# Side-chain edits in a minibinder against an ankyrin repeat protein

The target was an ankyrin repeat protein, or possibly one domain of it: MDEALSFAAYFGNIEIVKHMVSLGASPRHNFCECLKSAAIKNTPENTATFSYLLSLGAKPTAAELRDYHRYVTTPLFWASGCGNLDIVKMCIEQGCDIAFENHDALGEAGKNDQVEVLEYFATEILPLEYLEEFGIYAGHPFRLGHQSRNWWEKNKDTIIQRRKTIALYDSIQSTCQEKTVSKPRLKI

The starting design was a 63-residue minibinder: MIKKELEEVEKKLKVAFSLFFKFLIYVARNRDDDDDEIDRKKEKVIKKMEKYFKEFVELLKKI

A model of the two together, with the target as the first chain:
């Protein structure tokens, strides 16, 4: 029953997920593996299923605690690869680590031409020092998909300069102890 | 027995999902060369997953 919850989650069948939970299936089973299964497909049904499982206390960070004897994938990794930005954002909001497994989530998004996810990572999530040194490349110099590379080459200078300007503005604000001011958001 | 049938379908689903994740991880870790054979095998496994999940859902609704 607990393992089978992941099958319903993969298909985004929230009605069956709810039914199985009512029969005692645990959303926390095996490091919340049902979240990983929900994250593999970019559909509204899978997004709703992922959100529902979070509301029951399932944590996407649980996958980062698994035994390191084998290669570990996470909900953030799969959502990044399939381009489900809503699930990516939910993972980040829940504390998932973009640096996990040598930035493999970033690499998976880049390989699969998930430009919307790459934009989110580059504009809001990746540390500026990482972006300046490595851009959107993960821990290995792998080929980006054609669209990912084209997008980065076209936009990298604008994104980095914008991030530097925001960082400078924040430094000035903290020194002057000014009240909170809305920062400009980079939108490409 | 519905419970026994449910367990047998669940076993088939588990095997199919295990193979599917192996294909996903293999593709994620390797370079994308001509993978038509891998795509065909993956599609075959997805169709089995869909079939067994439908059977699983029908049995589950009886309990």
């Amino acid at each position: 029953m607990d393992e089978a919850l992941s099958f319903a989650a993969y298909f985004g069948n929230i009605e069956i997920v709810k039914h199985m939970v009512s029969l005692g299936a645990s959303p926390r089973h095996n490091f919340c593996e049902c979240l990983k299964s929900a994250a593999i497909k970019n559909t509204p049904e899978n997004t709703a299923t992922f959100s529902y499982l979070l509301s029951l206390g399932a944590k996407p960070t649980a996958a980062e605690l698994r035994d390191y004897h084998r290669y570990v994938t996470t909900p953030l990794f799969w959502a990044s690869g399939c381009g489900n930005l809503d699930i990516v954002k939910m993972c980040i909001e829940q504390g998932c680590d973009i640096a996990f497994e040598n930035h493999d989530a970033l690499g998976e998004a880049g390989k699969n031409d998930q430009v919307e996810v790459l934009e989110y990572f580059a504009t809001e999530i990746l540390p500026l020092e990482y972006l300046e040194e490595f851009g959107i490349y993960a821990g290995h110099p792998f080929r980006l998909g054609h669209q990912s590379r084209n997008w980065w080459e076209k936009n990298k200078d604008t994104i980095i300069q914008r991030r530097k300007t925001i960082a400078l503005y924040d430094s000035i604000q903290s020194t002057c102890q000014e009240k909170t001011v809305s920062k400009p958001r980079l939108k490409i | 027995m519905i419970k026994k049938e449910l367990e047998e379908v669940e076993k088939k689903l588990k095997v199919a999902f295990s193979l599917f994740f192996k294909f996903l991880i293999y593709v994620a870790r390797n370079r994308d060369d001509d993978d038509d054979e891998i795509d065909r095998k993956k599609e075959k496994v997805i169709k089995k997953m869909e079939k067994y999940f439908k059977e699983f859902v029908e049995l589950l609704k009886k309990i």

Two binder helices lay across a largely helical site. The first ran from Met1, Glu3 and Ala4 of the target, over its aromatic patch of Phe7, Tyr10 and Phe11, to its Ile40, Tyr71, Phe77, Trp78 and Lys111. The second shared the aromatic patch and continued to target Ile16, His19 and Met20.

All structures and effects on binding described here were computed, and none was measured. Each variant was built on and compared with the current lead, initially the starting design. Edits always refer to the binder.

## 1. Positions 10 and 28

The variant p.Glu10Asp + p.Ala28His came out far behind in the prediction. On the first helix, Glu10 had hydrogen-bonded to the backbone of target Met1, while Ala28 had touched target Phe77 and bonded through its backbone to target Lys111. No reliable pose emerged for the variant. Aspartate may have reached too short, or histidine may have been too bulky.

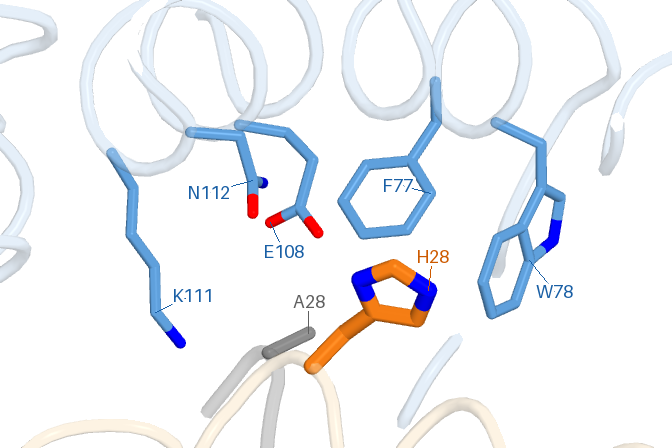
The p.Ala28His edit near target Phe77, Trp78 and Lys111, with the old side chain in gray, the new in orange and target residues in blue. Dashes in these pictures mark polar contacts in a single prediction; the discussion ignores those that don't recur across predictions.

## 2. Positions 24 and 57

With p.Leu24Tyr + p.Val57Leu, the modelled interaction became much weaker. Binder Leu24 had rested against target Ile40 and Trp78; tyrosine kept Trp78, left Ile40 and hydrogen-bonded to target Glu108. On the second helix, Leu57 met target Ile16 as valine had. Binder Phe17 and Ala28 lost target Phe11 and Phe77, respectively, suggesting that the larger side chains had shifted the binder.

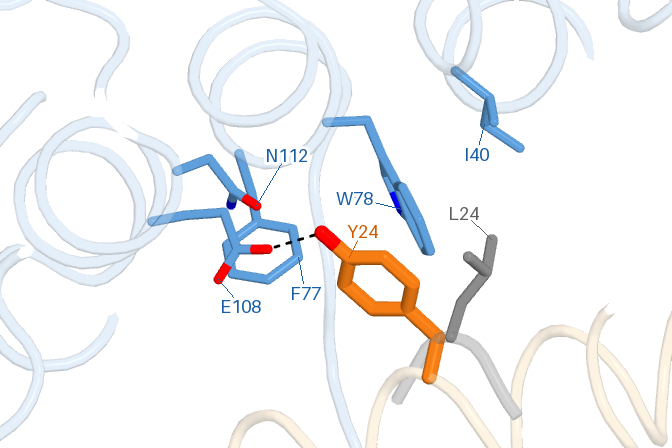
The p.Leu24Tyr edit beside target Ile40, Trp78 and Glu108.

## 3. Positions 17 and 49

The pair p.Phe17Asn + p.Met49Asn was predicted to impair binding severely. Binder Phe17 had lain against target Phe7, Tyr10 and Phe11, with Met49 reaching that same tyrosine from the second helix. The variant could not be placed with confidence, probably because small polar amides were poor replacements for hydrophobic cover over these rings.

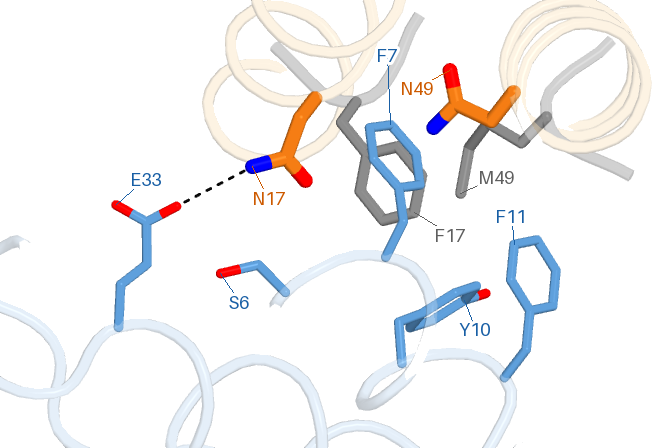
The p.Phe17Asn + p.Met49Asn edits at target Phe7, Tyr10 and Phe11.

## 4. Positions 13 and 29

The variant p.Leu13Ile + p.Arg29Asp scored below the current lead. Binder Ile13 preserved leucine's contact with target Phe7, but Asp29 lost arginine's contact with target Tyr71. Binder Phe17 also slipped from target Phe11, and Ala28 from target Phe77. A short acid plausibly suited the tyrosine ring less well than a long basic chain, though either edit could have contributed.

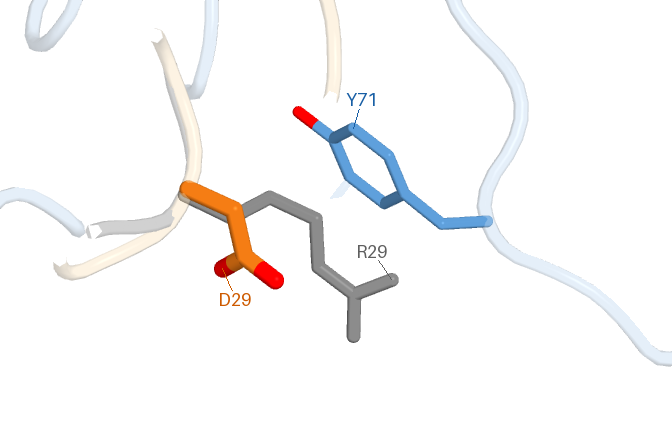
The p.Arg29Asp edit beside target Tyr71.

## 5. Positions 24 and 25

Predicted binding was essentially unchanged by p.Leu24Ile + p.Ile25Tyr. Binder Ile24 retained target Trp78 but lost Ile40, which binder Phe20 picked up. Tyr25 kept isoleucine's contact with target Trp78 and added hydrogen bonds to target Lys36 and Thr73. These may only have repaid the cost of displacing water, and the current lead stood.

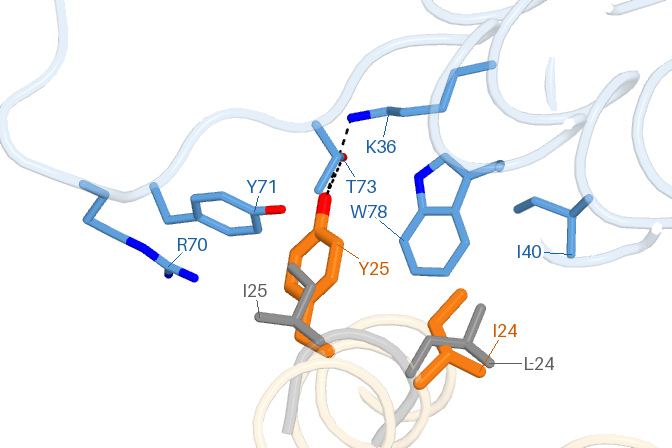
The p.Leu24Ile + p.Ile25Tyr edits among target Lys36, Ile40, Thr73 and Trp78.

## 6. Positions 10 and 29

The combination p.Glu10Ile + p.Arg29Lys came out ahead in the prediction and became the current lead. Binder Ile10 gave up glutamate's hydrogen bond to target Met1 but stayed against target Ala4, while Lys29 touched target Tyr71 as arginine had. The contacts did not explain the gain. A nonpolar side chain may have suited the alanine better, but neither edit was tested alone.

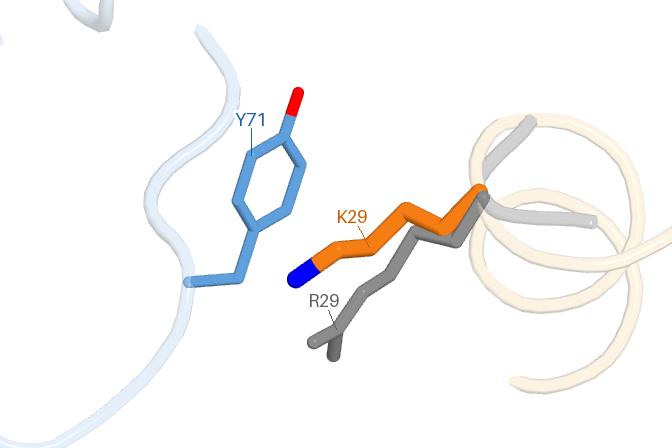
The p.Arg29Lys edit next to target Tyr71.

## 7. Positions 21 and 24

A much weaker binder was expected from p.Phe21Ser + p.Leu24Tyr. Binder Phe21 had covered target Lys36 and Ile40, whereas serine made no lasting contact. Tyr24 again kept target Trp78 and left Ile40. Losing the ring at 21 probably uncovered hydrophobic surface. Tyrosine at 24 may also have been too large, since isoleucine had been tolerated there despite likewise leaving Ile40.

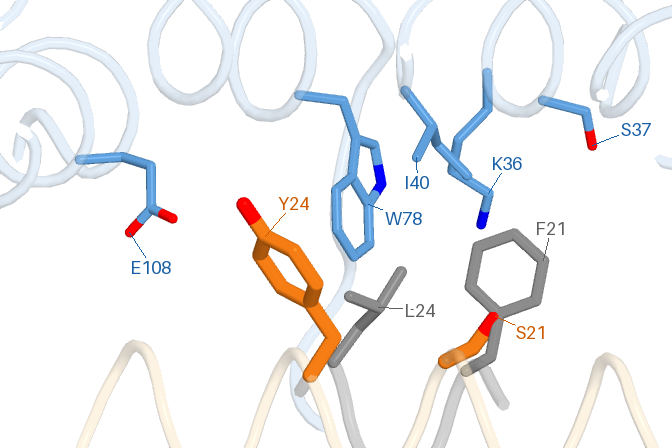
The p.Phe21Ser + p.Leu24Tyr edits near target Lys36, Ile40 and Trp78.

## 8. Positions 30 and 60

The edits p.Asn30Met + p.Leu60Ile were predicted to improve binding, and both were carried forward in the current lead. At the end of the first helix, Met30 reached target Tyr71, which asparagine had not steadily engaged. On the second, Ile60 kept target Ile16 and His19, exchanged Met20 for Met1 and Leu23, and formed a backbone hydrogen bond to His19. Binder Lys61 also gained target Ile16. Broader packing at both ends of the site offered a likely explanation, without separating the edits.

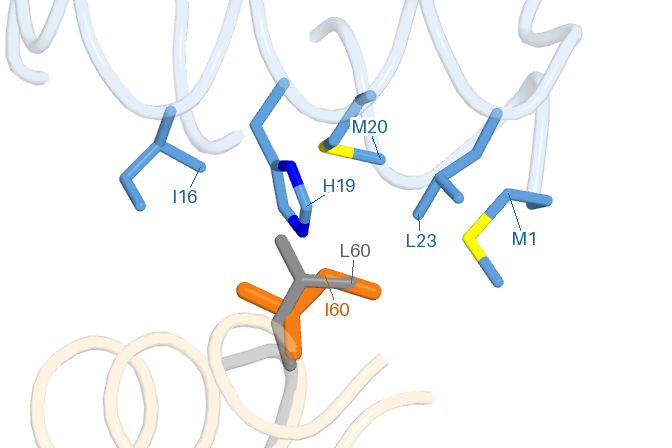
The p.Leu60Ile edit among target Met1, Ile16, His19, Met20 and Leu23.

## 9. Positions 21 and 53

The variant p.Phe21Trp + p.Phe53Tyr scored level with the current lead and was set aside. Binder Trp21 kept target Ile40 and traded Tyr68 for Lys36 and Trp78. Binder Tyr53 retained target Phe7, Ala8 and Phe11, and turned a packing contact with target Asn13 into a hydrogen bond. Both positions remained aromatic, which probably preserved what mattered.

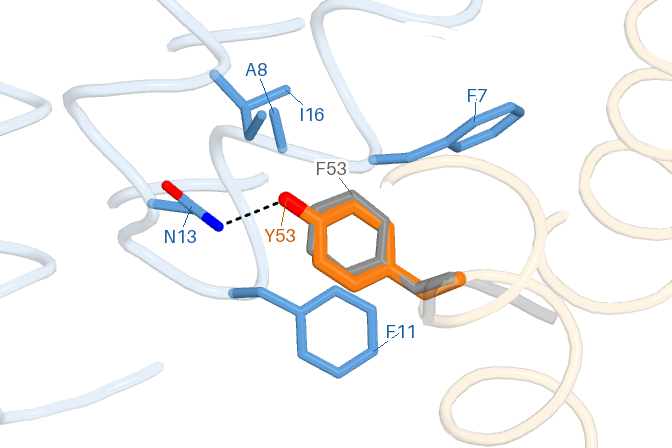
The p.Phe53Tyr edit beside target Phe7, Ala8, Phe11 and Asn13.

## 10. Positions 28 and 61

The prediction hardly moved with p.Ala28Ser + p.Lys61Arg, and neither edit was kept. Binder Ser28 preserved alanine's contact with target Phe77 and backbone bond to Lys111, losing Trp78 but hydrogen-bonding to Glu108. Binder Arg61 replaced lysine's packing against target Ile16 with a salt bridge to Glu15. Polar gains apparently balanced nonpolar losses.

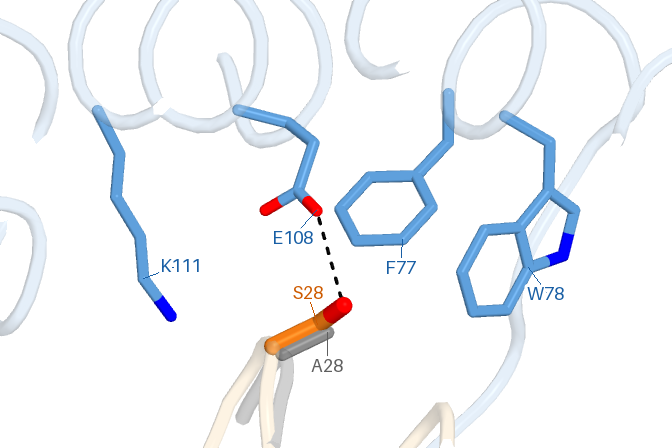
The p.Ala28Ser edit near target Phe77, Trp78, Glu108 and Lys111.

## 11. Positions 21 and 46

For p.Phe21Trp + p.Ile46Glu, the modelled interaction was about as strong as before, leaving the current lead in place. Binder Trp21 held target Ile40 and swapped Tyr68 for Lys36. On the second helix, Glu46 hydrogen-bonded to target Tyr10, where isoleucine had made no stable contact. Competition from water may have limited that bond's value.

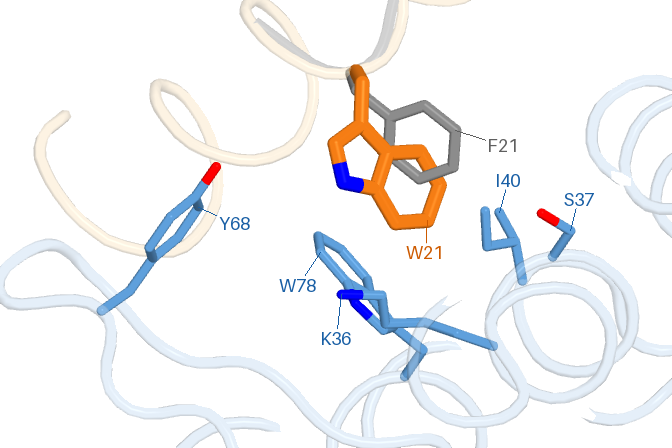
The p.Phe21Trp edit near target Lys36, Ile40 and Tyr68.

## 12. Positions 21 and 37

Neither a stronger nor a weaker binder was expected from p.Phe21Trp + p.Glu37Lys, which was not adopted. Binder residue 37 had no persistent target contact with either charge. Trp21 lay against target Lys36, Ile40 and Trp78 in place of phenylalanine's Ile40 and Tyr68, so the larger ring seemed to fit without adding anything.

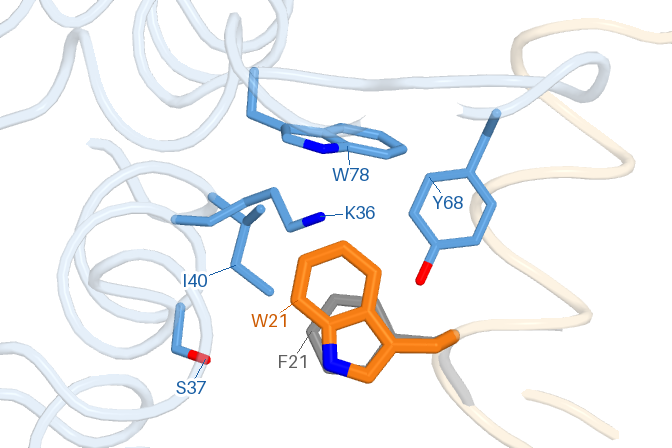
The p.Phe21Trp edit among target Lys36, Ile40, Tyr68 and Trp78.

## 13. Positions 20 and 28

The variant p.Phe20Gly + p.Ala28Ile scored far below the current lead. Glycine removed the binder's ring from target Tyr10 and may have loosened the first helix. Binder Ile28 kept alanine's contacts, but Val27 lost its backbone bond to target Lys111, and Leu24 lost target Ile40. Crowding at 28 would fit the earlier results with histidine and serine, although glycine alone could have explained this one.

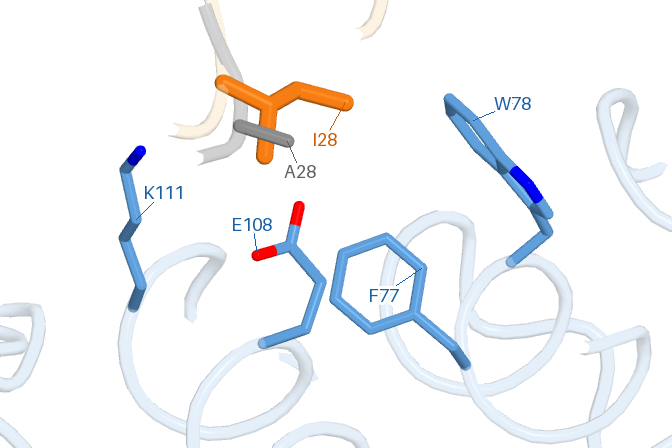
The p.Ala28Ile edit beside target Phe77, Trp78 and Lys111.

## 14. Positions 17 and 19

Predicted binding weakened sharply with p.Phe17Leu + p.Leu19Ser. Binder Leu17 kept target Phe7 but no longer reached Tyr10 or Phe11, suggesting that hydrophobicity alone could not replace the broad ring. Binder residue 19 made no sustained target contact before or after, though serine might have destabilized the helix.

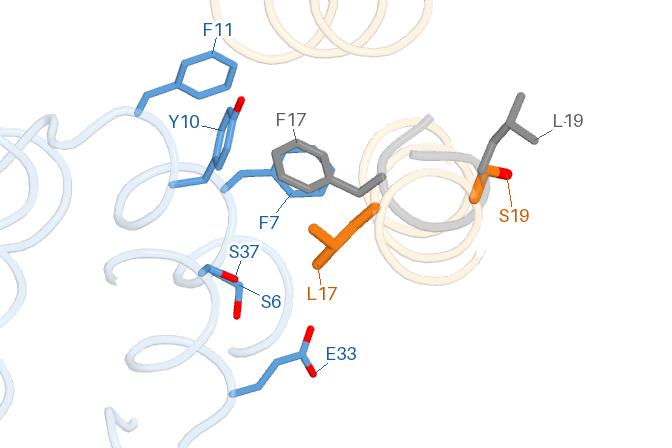
The p.Phe17Leu + p.Leu19Ser edits, with target Phe7, Tyr10 and Phe11.

## 15. Positions 42 and 53

The pair p.Lys42Ile + p.Phe53Tyr had no clear predicted effect and was dropped. Neither side chain at binder position 42 steadily engaged the target. Binder Tyr53 again kept phenylalanine's place against target Phe7, Ala8 and Phe11 and hydrogen-bonded to Asn13. Its hydroxyl appeared tolerated but dispensable.

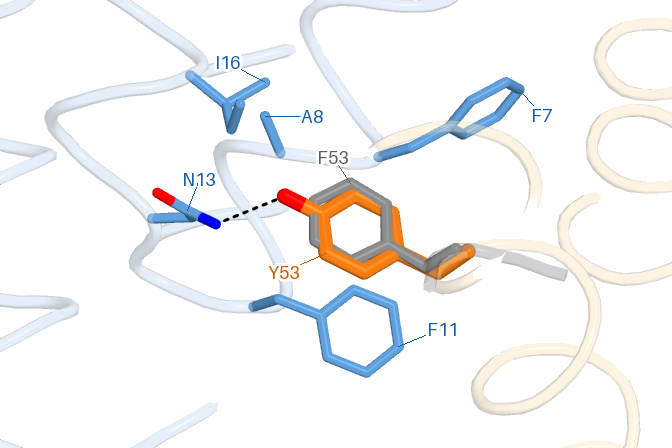
The p.Phe53Tyr edit at target Phe7, Ala8, Phe11 and Asn13.

## 16. Positions 20 and 30

With p.Phe20Tyr + p.Met30Gln, the prediction roughly matched the current lead, which was retained. Binder Tyr20 stayed against target Tyr10 and added a hydrogen bond to it. Binder Gln30 touched target Tyr71 as methionine had, hinting that reach mattered more than hydrophobicity there.

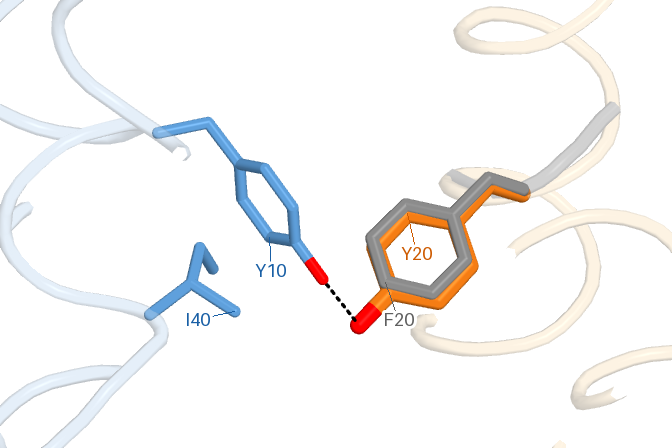
The p.Phe20Tyr edit beside target Tyr10 and Ile40.

## 17. Positions 6 and 53

The variant p.Leu6Phe + p.Phe53Leu fell far behind in the prediction. Binder Leu6 had only grazed target Met1, whereas Phe53 had nestled among target Phe7, Ala8, Phe11 and Asn13. The model gave no trustworthy arrangement for the variant. Since tyrosine was tolerated at 53, loss of the ring seemed the likelier cause, but added bulk at 6 could not be excluded.

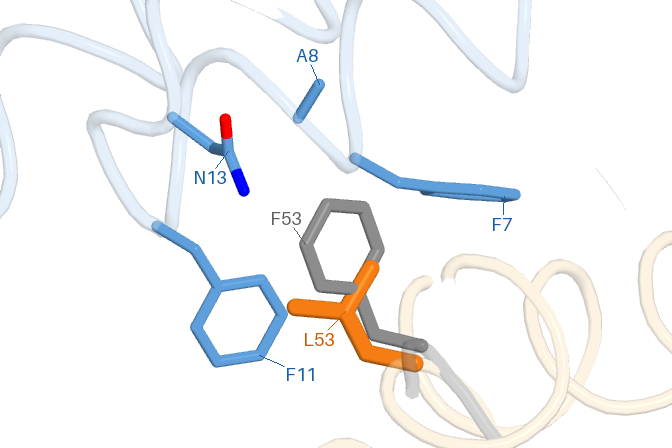
The p.Phe53Leu edit near target Phe7, Ala8, Phe11 and Asn13.

## 18. Positions 18 and 21

The edits p.Ser18Ile + p.Phe21Trp left the modelled interaction much as it was and were not kept. Binder Ile18 lost serine's marginal contact with target Tyr68. Trp21 again exchanged that tyrosine for target Lys36 and Trp78, while binder Phe20 took over from Leu24 against target Ile40. Packing seemed to have been redistributed without net gain.

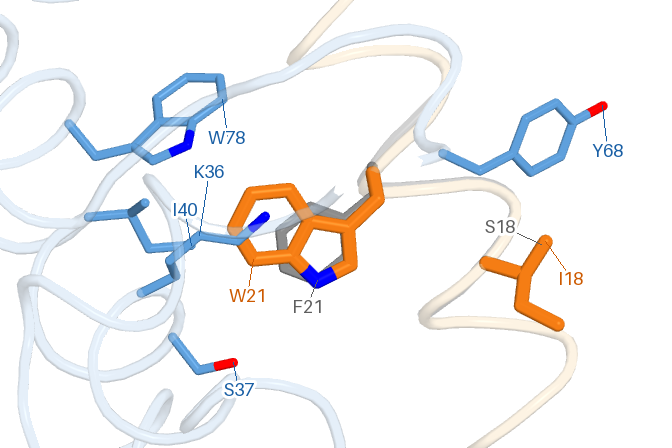
The p.Ser18Ile + p.Phe21Trp edits near target Lys36, Ile40, Tyr68 and Trp78.

## The final design and what the predictions favored

The best design overall was variant 8, carrying p.Glu10Ile + p.Arg29Lys + p.Asn30Met + p.Leu60Ile: MIKKELEEVIKKLKVAFSLFFKFLIYVAKMRDDDDDEIDRKKEKVIKKMEKYFKEFVELIKKI

It scored far above the starting design, with a confidently predicted interface. In this model, binder Lys29 also touched target Phe77 and formed a salt bridge with target Asp104, while binder Asp32 paired with target Arg143.

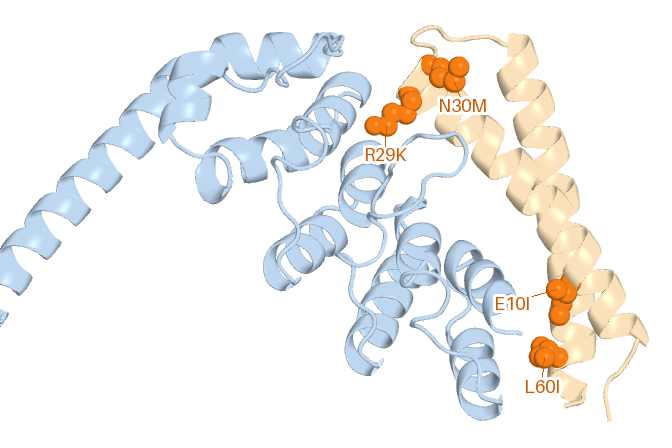
The whole final complex, with the target in pale blue, the binder in pale orange and side chains differing from the start as orange spheres.

The predictions favored an aromatic core, although edits always came in pairs and individual roles remained inferences. Binder Phe17 and either phenylalanine or tyrosine at 20 and 53 covered target Phe7, Tyr10 and Phe11, supported by binder Leu13 and Met49. Around target Ile40, Phe77 and Trp78, the preferred binder had phenylalanine or tryptophan at 21, leucine or isoleucine at 24, and alanine or serine at 28, with backbone bonds to target Lys111.

At the edges, the predictions favored binder Ile10 against target Ala4, Ile60 by target Ile16, His19 and Leu23, and long side chains at 29 and 30 against target Tyr71. Extra side-chain hydrogen bonds brought no clear computed benefit. The changes to avoid, as far as the paired edits showed, were tyrosine at binder position 24, bulk at 28, aspartate at 10 or 29, and above all the loss of an aromatic ring at 17, 20, 21 or 53.